A nanobody interface with a SirA family protein

The target is a SirA family protein from Sulfolobaceae.

Target sequence: MSEEVDLTKQSGGCGANSPAVTLMKTWLEKGGNRNIKVVATPGVQVDQVEMWVAAMSEQGVKLIEKKIEDGKVVFTISLP

Starting nanobody, numbered sequentially along the chain: QVQLQESGGGLVQPGGSLRLSCAASGFTYSLDLMSWVRQAPGEGREWVSSIIALNGGTYYADSVKGRFTIARDNVKNTLYLLMDSLKSDDTAVYYCAKFELDEARGEYHQYWGQGTQVTVSS

Here is the predicted structure of the unmutated complex.
């Protein structure tokens, strides 16, 4: 079963629903040594995903692929 | 605030072993990740190994798999890196790093130590 994080399905709430928190929580709860797919709306969500990957790059997180599909951006991210 | 202090570095011959320690002070959230990251002279930082507190999962860069072991003592709040079969290209400053997720505030925090030098030389 491949892991997919769909940021476009966010419910209300401040901070706790941010892309960065969602990605960090996914990594810390389910572990690394895997790739995940992240679906984001163009704009702020995409920017926040890219900022998170850059901030985590010294911890081994890598952006493998970025695609546009059906009006959304799909990232493949390697979690070490 | 969290403070990290590395120790245990030194000069060792190829094939030798060292144990690095990273003492953490300050309060720890249940969702955290601790890592070792190294930097050789004139090079960028290279991720070495990580451990995740929640499930105890351990992760290693390919360059160190089978030679290095990461461990954490939750009672002493100390992270270890056991290094075996050391090679000259393991020579670097080794840094301890920690990420903590503050779920209530929707924030994460990153902390770094000052580093400890490991030199592998014949």
């Amino acid at each position: 079963m491949s892991e997919e994080v769909d940021l476009t399905k966010q419910s209300g709430g401040c901070g706790a629903n941010s892309p960065a928190v969602t990605l960090m929580k996914t990594w810390l709860e389910k572990g690394g040594n895997r790739n995940i797919k992240v679906v984001a709306t163009p704009g702020v969500q995409v920017d926040q995903v890219e900022m998170w990957v850059a901030a985590m790059s010294e911890q081994g997180v890598k952006l493998i692929e970025k695609k546009i599909e059906d009006g959304k951006v799909v990232f493949t991210i390697s979690l070490p | 605030q969290v403070q990290l202090q590395e120790s245990g570095g030194g000069l060792v011959q190829p094939g030798g072993s060292l144990r690095l320690s990273c003492a953490a002070s300050g309060f720890t959230y249940s969702l955290d990740l601790m890592s070792w990251v190294r930097q050789a002279p004139g090079e960028g930082r290279e991720w070495v190994s990580s451990i995740i507190a929640l499930n105890g999962g351990t992760y290693y860069a390919d360059s160190v798999k089978g030679r290095f072991t990461i461990a954490r003592d939750n009672v002493k709040n100390t992270l270890y890196l056991l290094m075996d079969s050391l090679k000259s290209d393991d020579t670097a400053v080794y840094y301890c790093a920690k990420f903590e997720l503050d779920e209530a505030r929707g924030e994460y925090h990153q902390y770094w130590g000052q580093g400890t030098q490991v030199t592998v030389s014949s």

All structures and binding effects described here are computed, not measured.

The first design carries N55E in the binder's CDR2, and predicted affinity decreases sharply. N55 only grazes target E29, K30 and G31, and the mutant cannot be placed reliably on the target. A new negative charge near E29 may be repelled, but such light contact does not establish a cause. The starting sequence remains the working design.

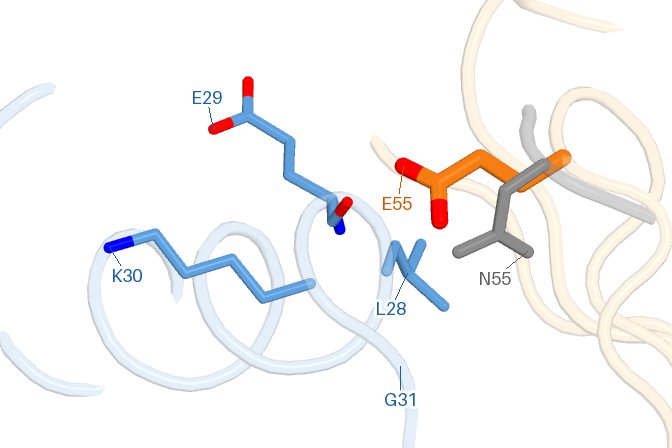
N55E overlaid on the earlier pose, with the old side chain gray, the new one orange and target L28, E29, K30 and G31 blue. Dashes in these pictures mark polar contacts in a single prediction; the text follows the consensus of the predictions, so the two can differ.

Y108N, in CDR3, is expected to hurt binding. The tyrosine lies against target A20, M24, W52 and M56, a hydrophobic patch formed by helical residues. The mutant has no dependable modelled complex, but a short, polar asparagine presumably cannot cover this surface as an aromatic ring does.

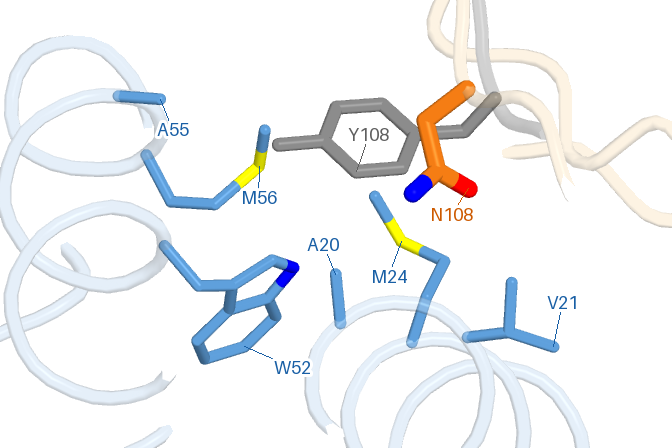
Y108N overlaid on the earlier pose, near target A20, M24, W52 and M56.

With L101G, also in CDR3, predicted affinity falls steeply. The leucine rests on target V21, M24 and K25, and without it the binding mode is uncertain. Glycine removes the whole side chain and may also loosen the loop.

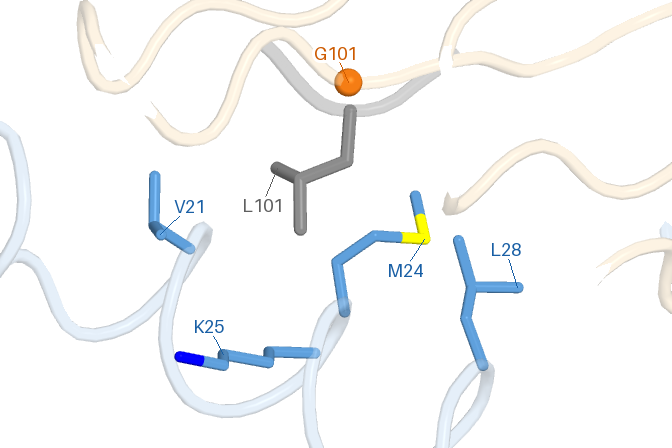
L101G overlaid on the earlier pose, beside target V21, M24, K25 and L28.

The next design combines I52V in CDR2 with E103Q and R105Y in CDR3, and is expected to hurt binding greatly. In the working design, I52 contacts target L28 and G31, E103 forms a salt bridge with target K25 while lying near the like charge of E29, and R105 brushes target G15. The new contacts cannot be assigned with confidence, and no one mutation can be blamed.

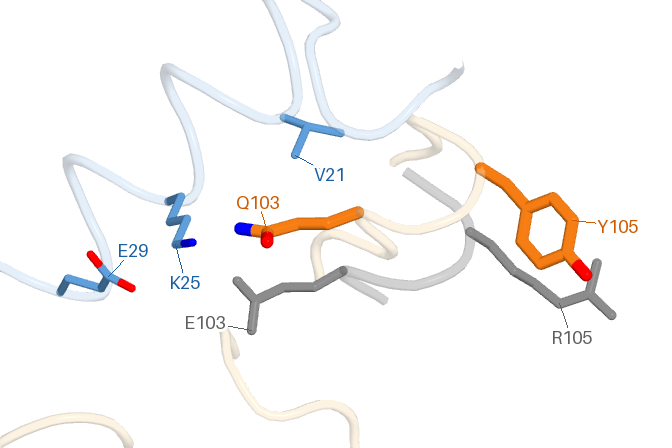
E103Q and R105Y overlaid on the earlier pose, with target V21, K25 and E29.

Pairing D32Y in CDR1 with L54I in CDR2 increases predicted affinity. Position 32 only skims target L28 before and after, and isoleucine meets target E29 as leucine did. Elsewhere, binder F99 and L101 lose contact with target M24, and Y108 with target A20. The contacts therefore do not explain the gain. Both mutations enter the working design.

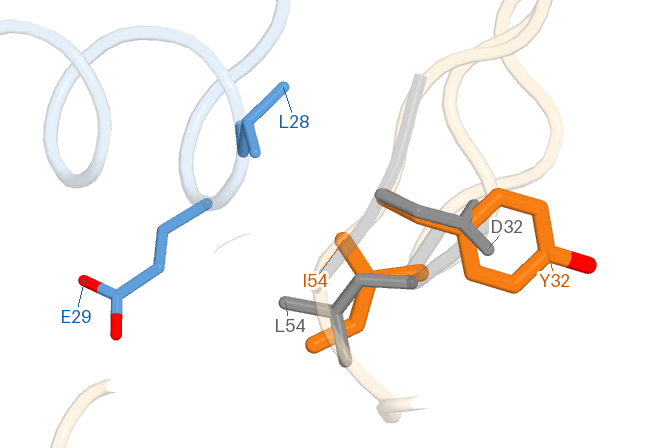
L54I and D32Y beside target L28 and E29.

L101F and Y108F together bring a large decrease in predicted affinity. Beforehand, L101 lies against target V21 and K25, and Y108 against M24, W52 and M56; afterward, no reliable arrangement emerges. Both replacements are hydrophobic, so that property alone seems insufficient. A ring may fit poorly at 101, or the hydroxyl may matter at 108.

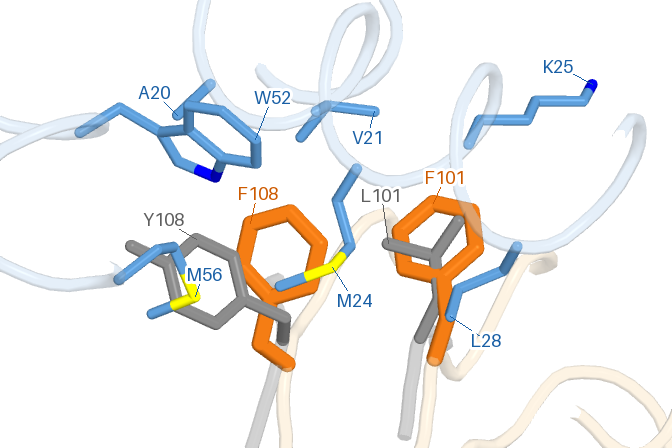
Y108F and L101F among target A20, V21, M24, K25, W52 and M56.

L31D in CDR1, made with G106M in CDR3, is expected to hurt considerably. L31 contacts target L28 and E29, while G106 sits lightly against target G15, A16 and V21. The mutant's placement is uncertain. Aspartate would trade nonpolar contact for a negative charge beside E29, and methionine could crowd the target loop, but these effects are not separated.

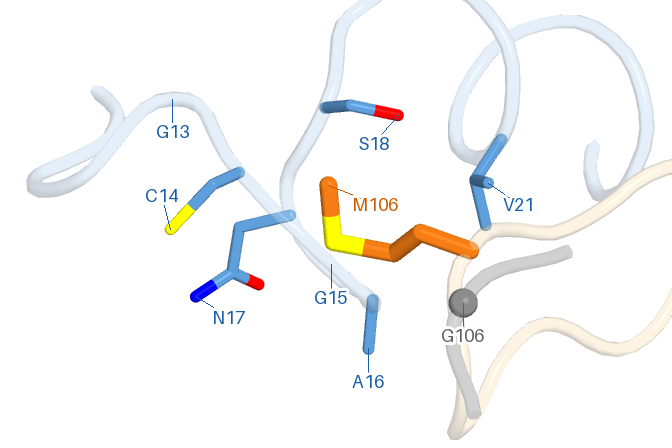
G106M overlaid on the earlier pose, near target G15, A16 and V21.

Predicted affinity decreases sharply with S35D in CDR1. The serine forms a hydrogen bond with target Q59, whereas the aspartate design yields no trustworthy complex. A small, neutral hydroxyl probably suits this site better than a carboxylate, which is costly to strip of water.

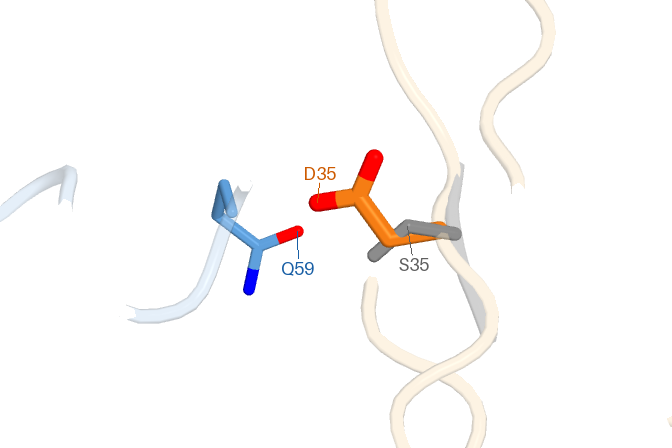
S35D overlaid on the earlier pose, facing target Q59.

A design with I54L, F99V and E103G is expected to help binding. The restored L54 keeps the contact with target E29. In CDR3, F99 meets target M56 and Q59, and the smaller valine meets M24 and Q59. G103 only grazes target A16, giving up the salt bridge to K25 but also removing a like charge near E29. Binder L101 regains target M24, Y108 regains A20, and Q110 gains a hydrogen bond to the backbone of target A55. The loop may be seating better as a whole, although no single mutation can take the credit. All three are carried forward.

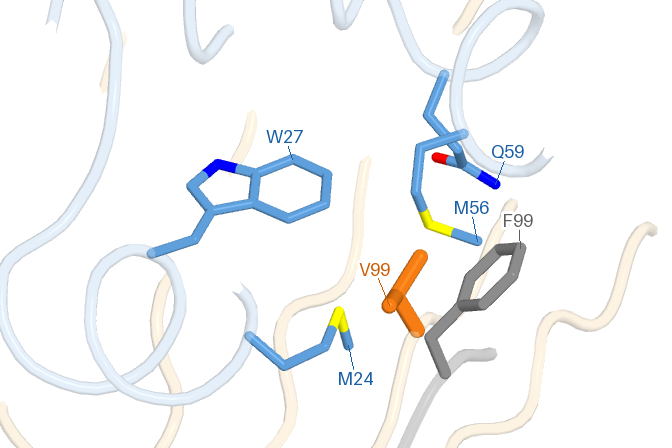
F99V among target M24, W27, M56 and Q59.

Y108D lowers predicted affinity by a wide margin. The ring it replaces covers target A20, M24, W52 and M56, and the mutant has no well-defined binding mode. As with asparagine, the likely cost is lost hydrophobic coverage, here with the added burden of a charge.

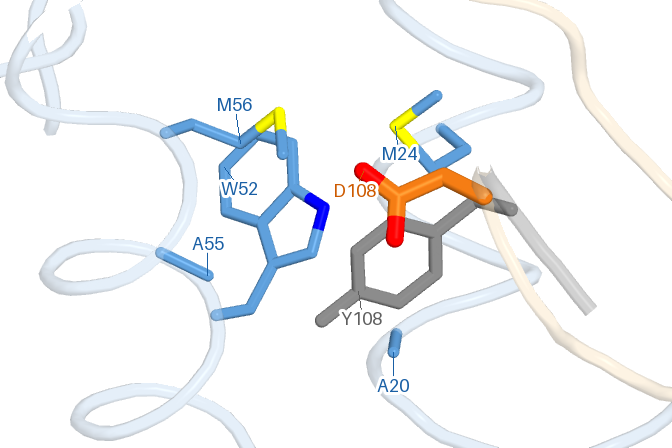
Y108D overlaid on the earlier pose, near target A20, M24, W52 and M56.

Combining Y32S, A53T and Q110E is expected to hurt greatly. Position 32 stays at the fringe of target L28, and position 53 has no steady target contact in either form. Q110, in CDR3, lies against target M56 and hydrogen-bonds to Q59 and the A55 backbone; glutamate keeps only the bond to Q59. Unlike an amide, a carboxylate cannot donate a hydrogen bond to a backbone carbonyl, which may account for part of the loss.

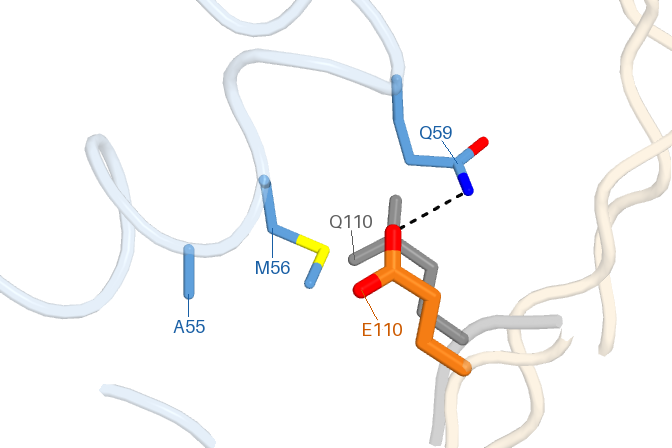
Q110E beside target A55, M56 and Q59.

With L54N and L101M, predicted affinity drops steeply. N54 exchanges packing against target E29 for a hydrogen bond to its backbone, while M101 retains target V21, M24 and K25. These contacts do little to explain so large a change, though the branched, nonpolar shape of leucine may matter at either site.

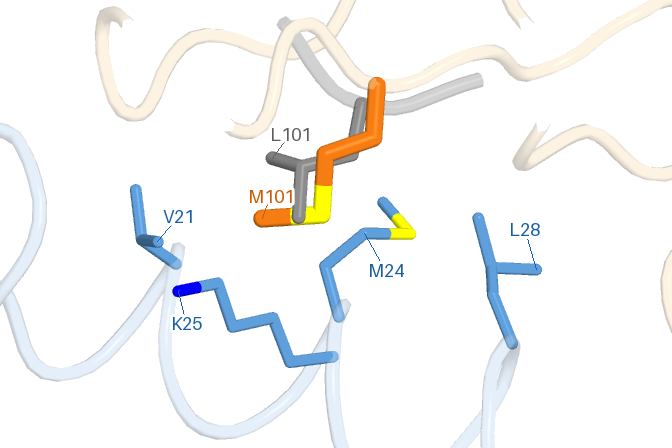
L101M against target V21, M24, K25 and L28.

Y32W alone decreases predicted affinity. Either ring makes only glancing contact with target L28, but in the tryptophan design binder I52 loses its contact with target G31. The larger ring may act indirectly by shifting the neighboring CDR2.

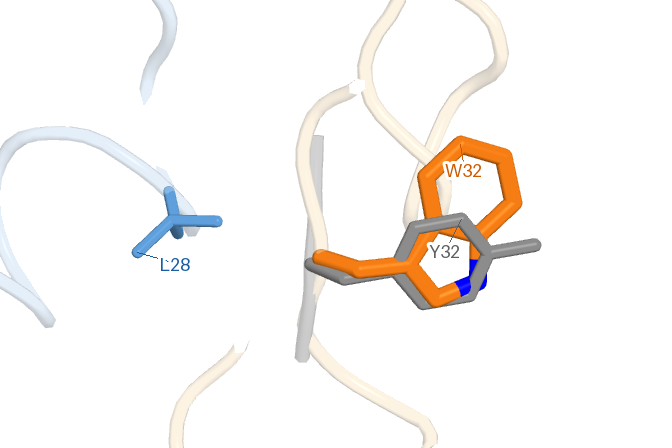
Y32W near target L28.

L33H in CDR1 together with Q110L is expected to hurt severely. L33 rests on target W27 and L28, and Q110 engages A55, M56 and Q59. The double mutant cannot be positioned with confidence. Histidine brings polarity to a nonpolar patch, and a leucine side chain cannot make glutamine's hydrogen bonds, so either could contribute.

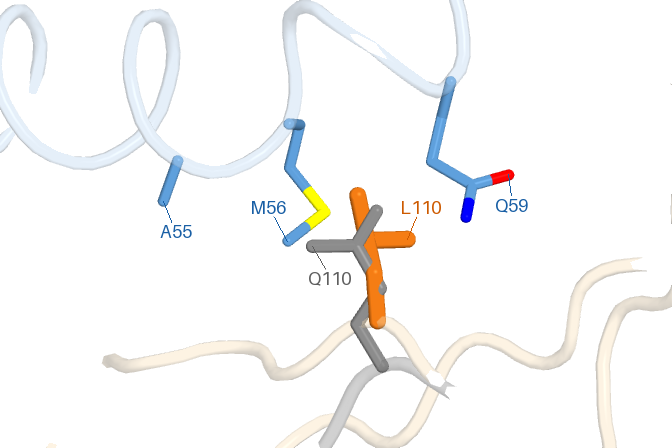
Q110L overlaid on the earlier pose, beside target A55, M56 and Q59.

With G103L, predicted affinity increases. Where glycine merely brushes target A16, leucine lies against target K25. Lysine has a long hydrocarbon stem beneath its charged tip, and leucine probably uses that surface without placing a negative charge near target E29, as the original glutamate did. The gain belongs to this one mutation, which joins the working design.

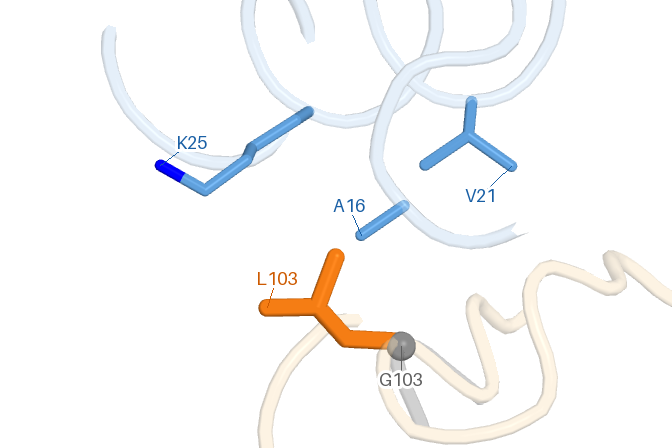
G103L with target A16, V21 and K25.

Y32K, Y59H and L103Y in combination are expected to hurt. Position 32 remains marginal at target L28, and Y103 reaches target V21 as well as K25. In CDR2, Y59 spans target G31, G32, N33 and P80 and hydrogen-bonds to the G32 backbone. Histidine loses that bond and the G31 contact, a plausible but not isolated cause of the decline.

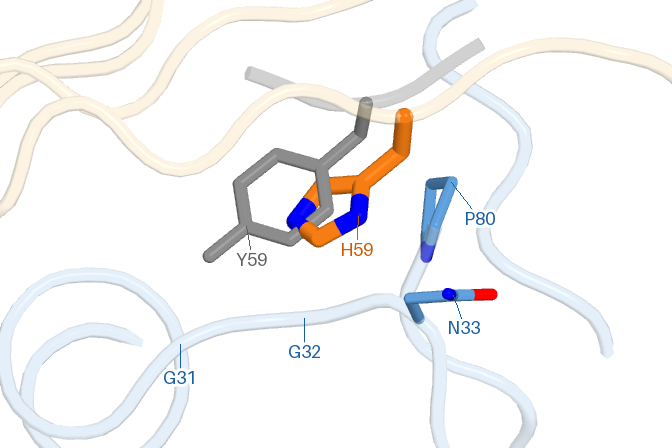
Y59H beside target G31, G32, N33 and P80.

A design bearing G106F, Y108M and Q110V shows a large decrease in predicted affinity. F106 settles against target N17 and V21, but M108 loses A20 and A55 while keeping M24, W52 and M56. V110 lacks the glutamine's hydrogen bonds and scarcely reaches target M56 and Q59, and binder W112 also loses Q59. The losses along the helices appear to outweigh any benefit from the new ring.

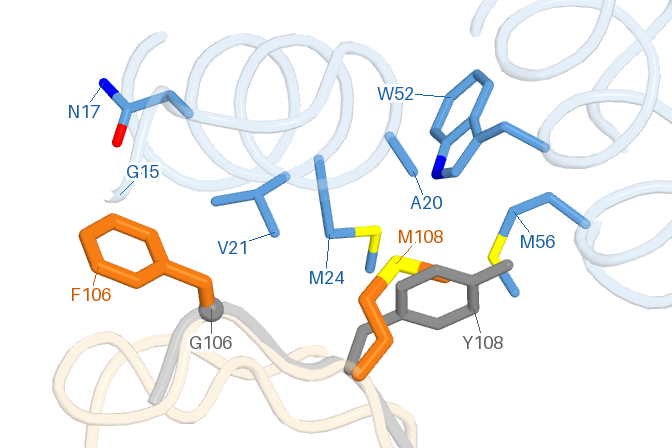
Y108M and G106F among target N17, A20, V21, M24, W52 and M56.

Predicted affinity decreases with L33R, L103E and Q110T. R33 keeps target W27 and L28 and adds a hydrogen bond to the P80 backbone. E103 restores the salt bridge to target K25, along with the like charge near E29, and T110 forfeits the glutamine's hydrogen bonds. Binder S35 also loses its bond to target Q59, and I52 its contacts with L28 and G31. The new polar interactions apparently do not repay the wider disruption.

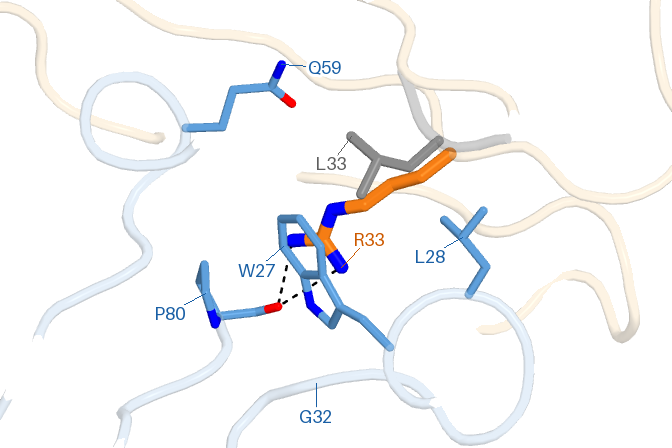
L33R with target W27, L28, G32, Q59 and P80.

The best design overall is the working design obtained with G103L. It differs from the start by D32Y, F99V and E103L, position 54 having returned to leucine. Its predicted affinity is far higher than that of the start, and its interface is modelled with confidence.

Final sequence: QVQLQESGGGLVQPGGSLRLSCAASGFTYSLYLMSWVRQAPGEGREWVSSIIALNGGTYYADSVKGRFTIARDNVKNTLYLLMDSLKSDDTAVYYCAKVELDLARGEYHQYWGQGTQVTVSS

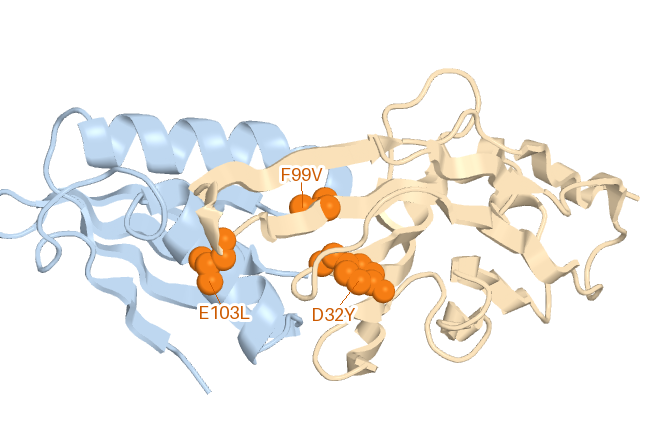
The whole final complex, with the target pale blue, the binder pale orange and the side chains that differ from the start as orange spheres.

The predictions favor a binder that covers the target's helical surface with well-fitted, largely nonpolar side chains. In CDR3, that means tyrosine at 108 over target A20, M24, W52, A55 and M56, leucine at 101 against V21, M24 and K25, and leucine at 103 along K25. Binder L31, L33, I52 and L54 extend this coverage across target W27, L28, E29 and G31. Valine at 99 and tyrosine at 32 belong to the favored combination, although each arrives with other mutations.

The favored polar contacts come mostly from neutral groups: binder S35 and Q110 bond to target Q59, Q110 to the A55 backbone, and Y59 to the G32 backbone. In the framework, R45 forms a salt bridge with target E58, while W47 and W112 flank target Q59, though no mutation tests these three.

The predictions argue against acidic residues at binder positions 35, 55 and 108, a short polar side chain at 108, glycine at 101 and tryptophan at 32. Every design that replaces Q110 also fares worse, always alongside other changes. An added hydrogen bond or larger ring is no assurance of higher predicted affinity, particularly when existing contacts are lost with it.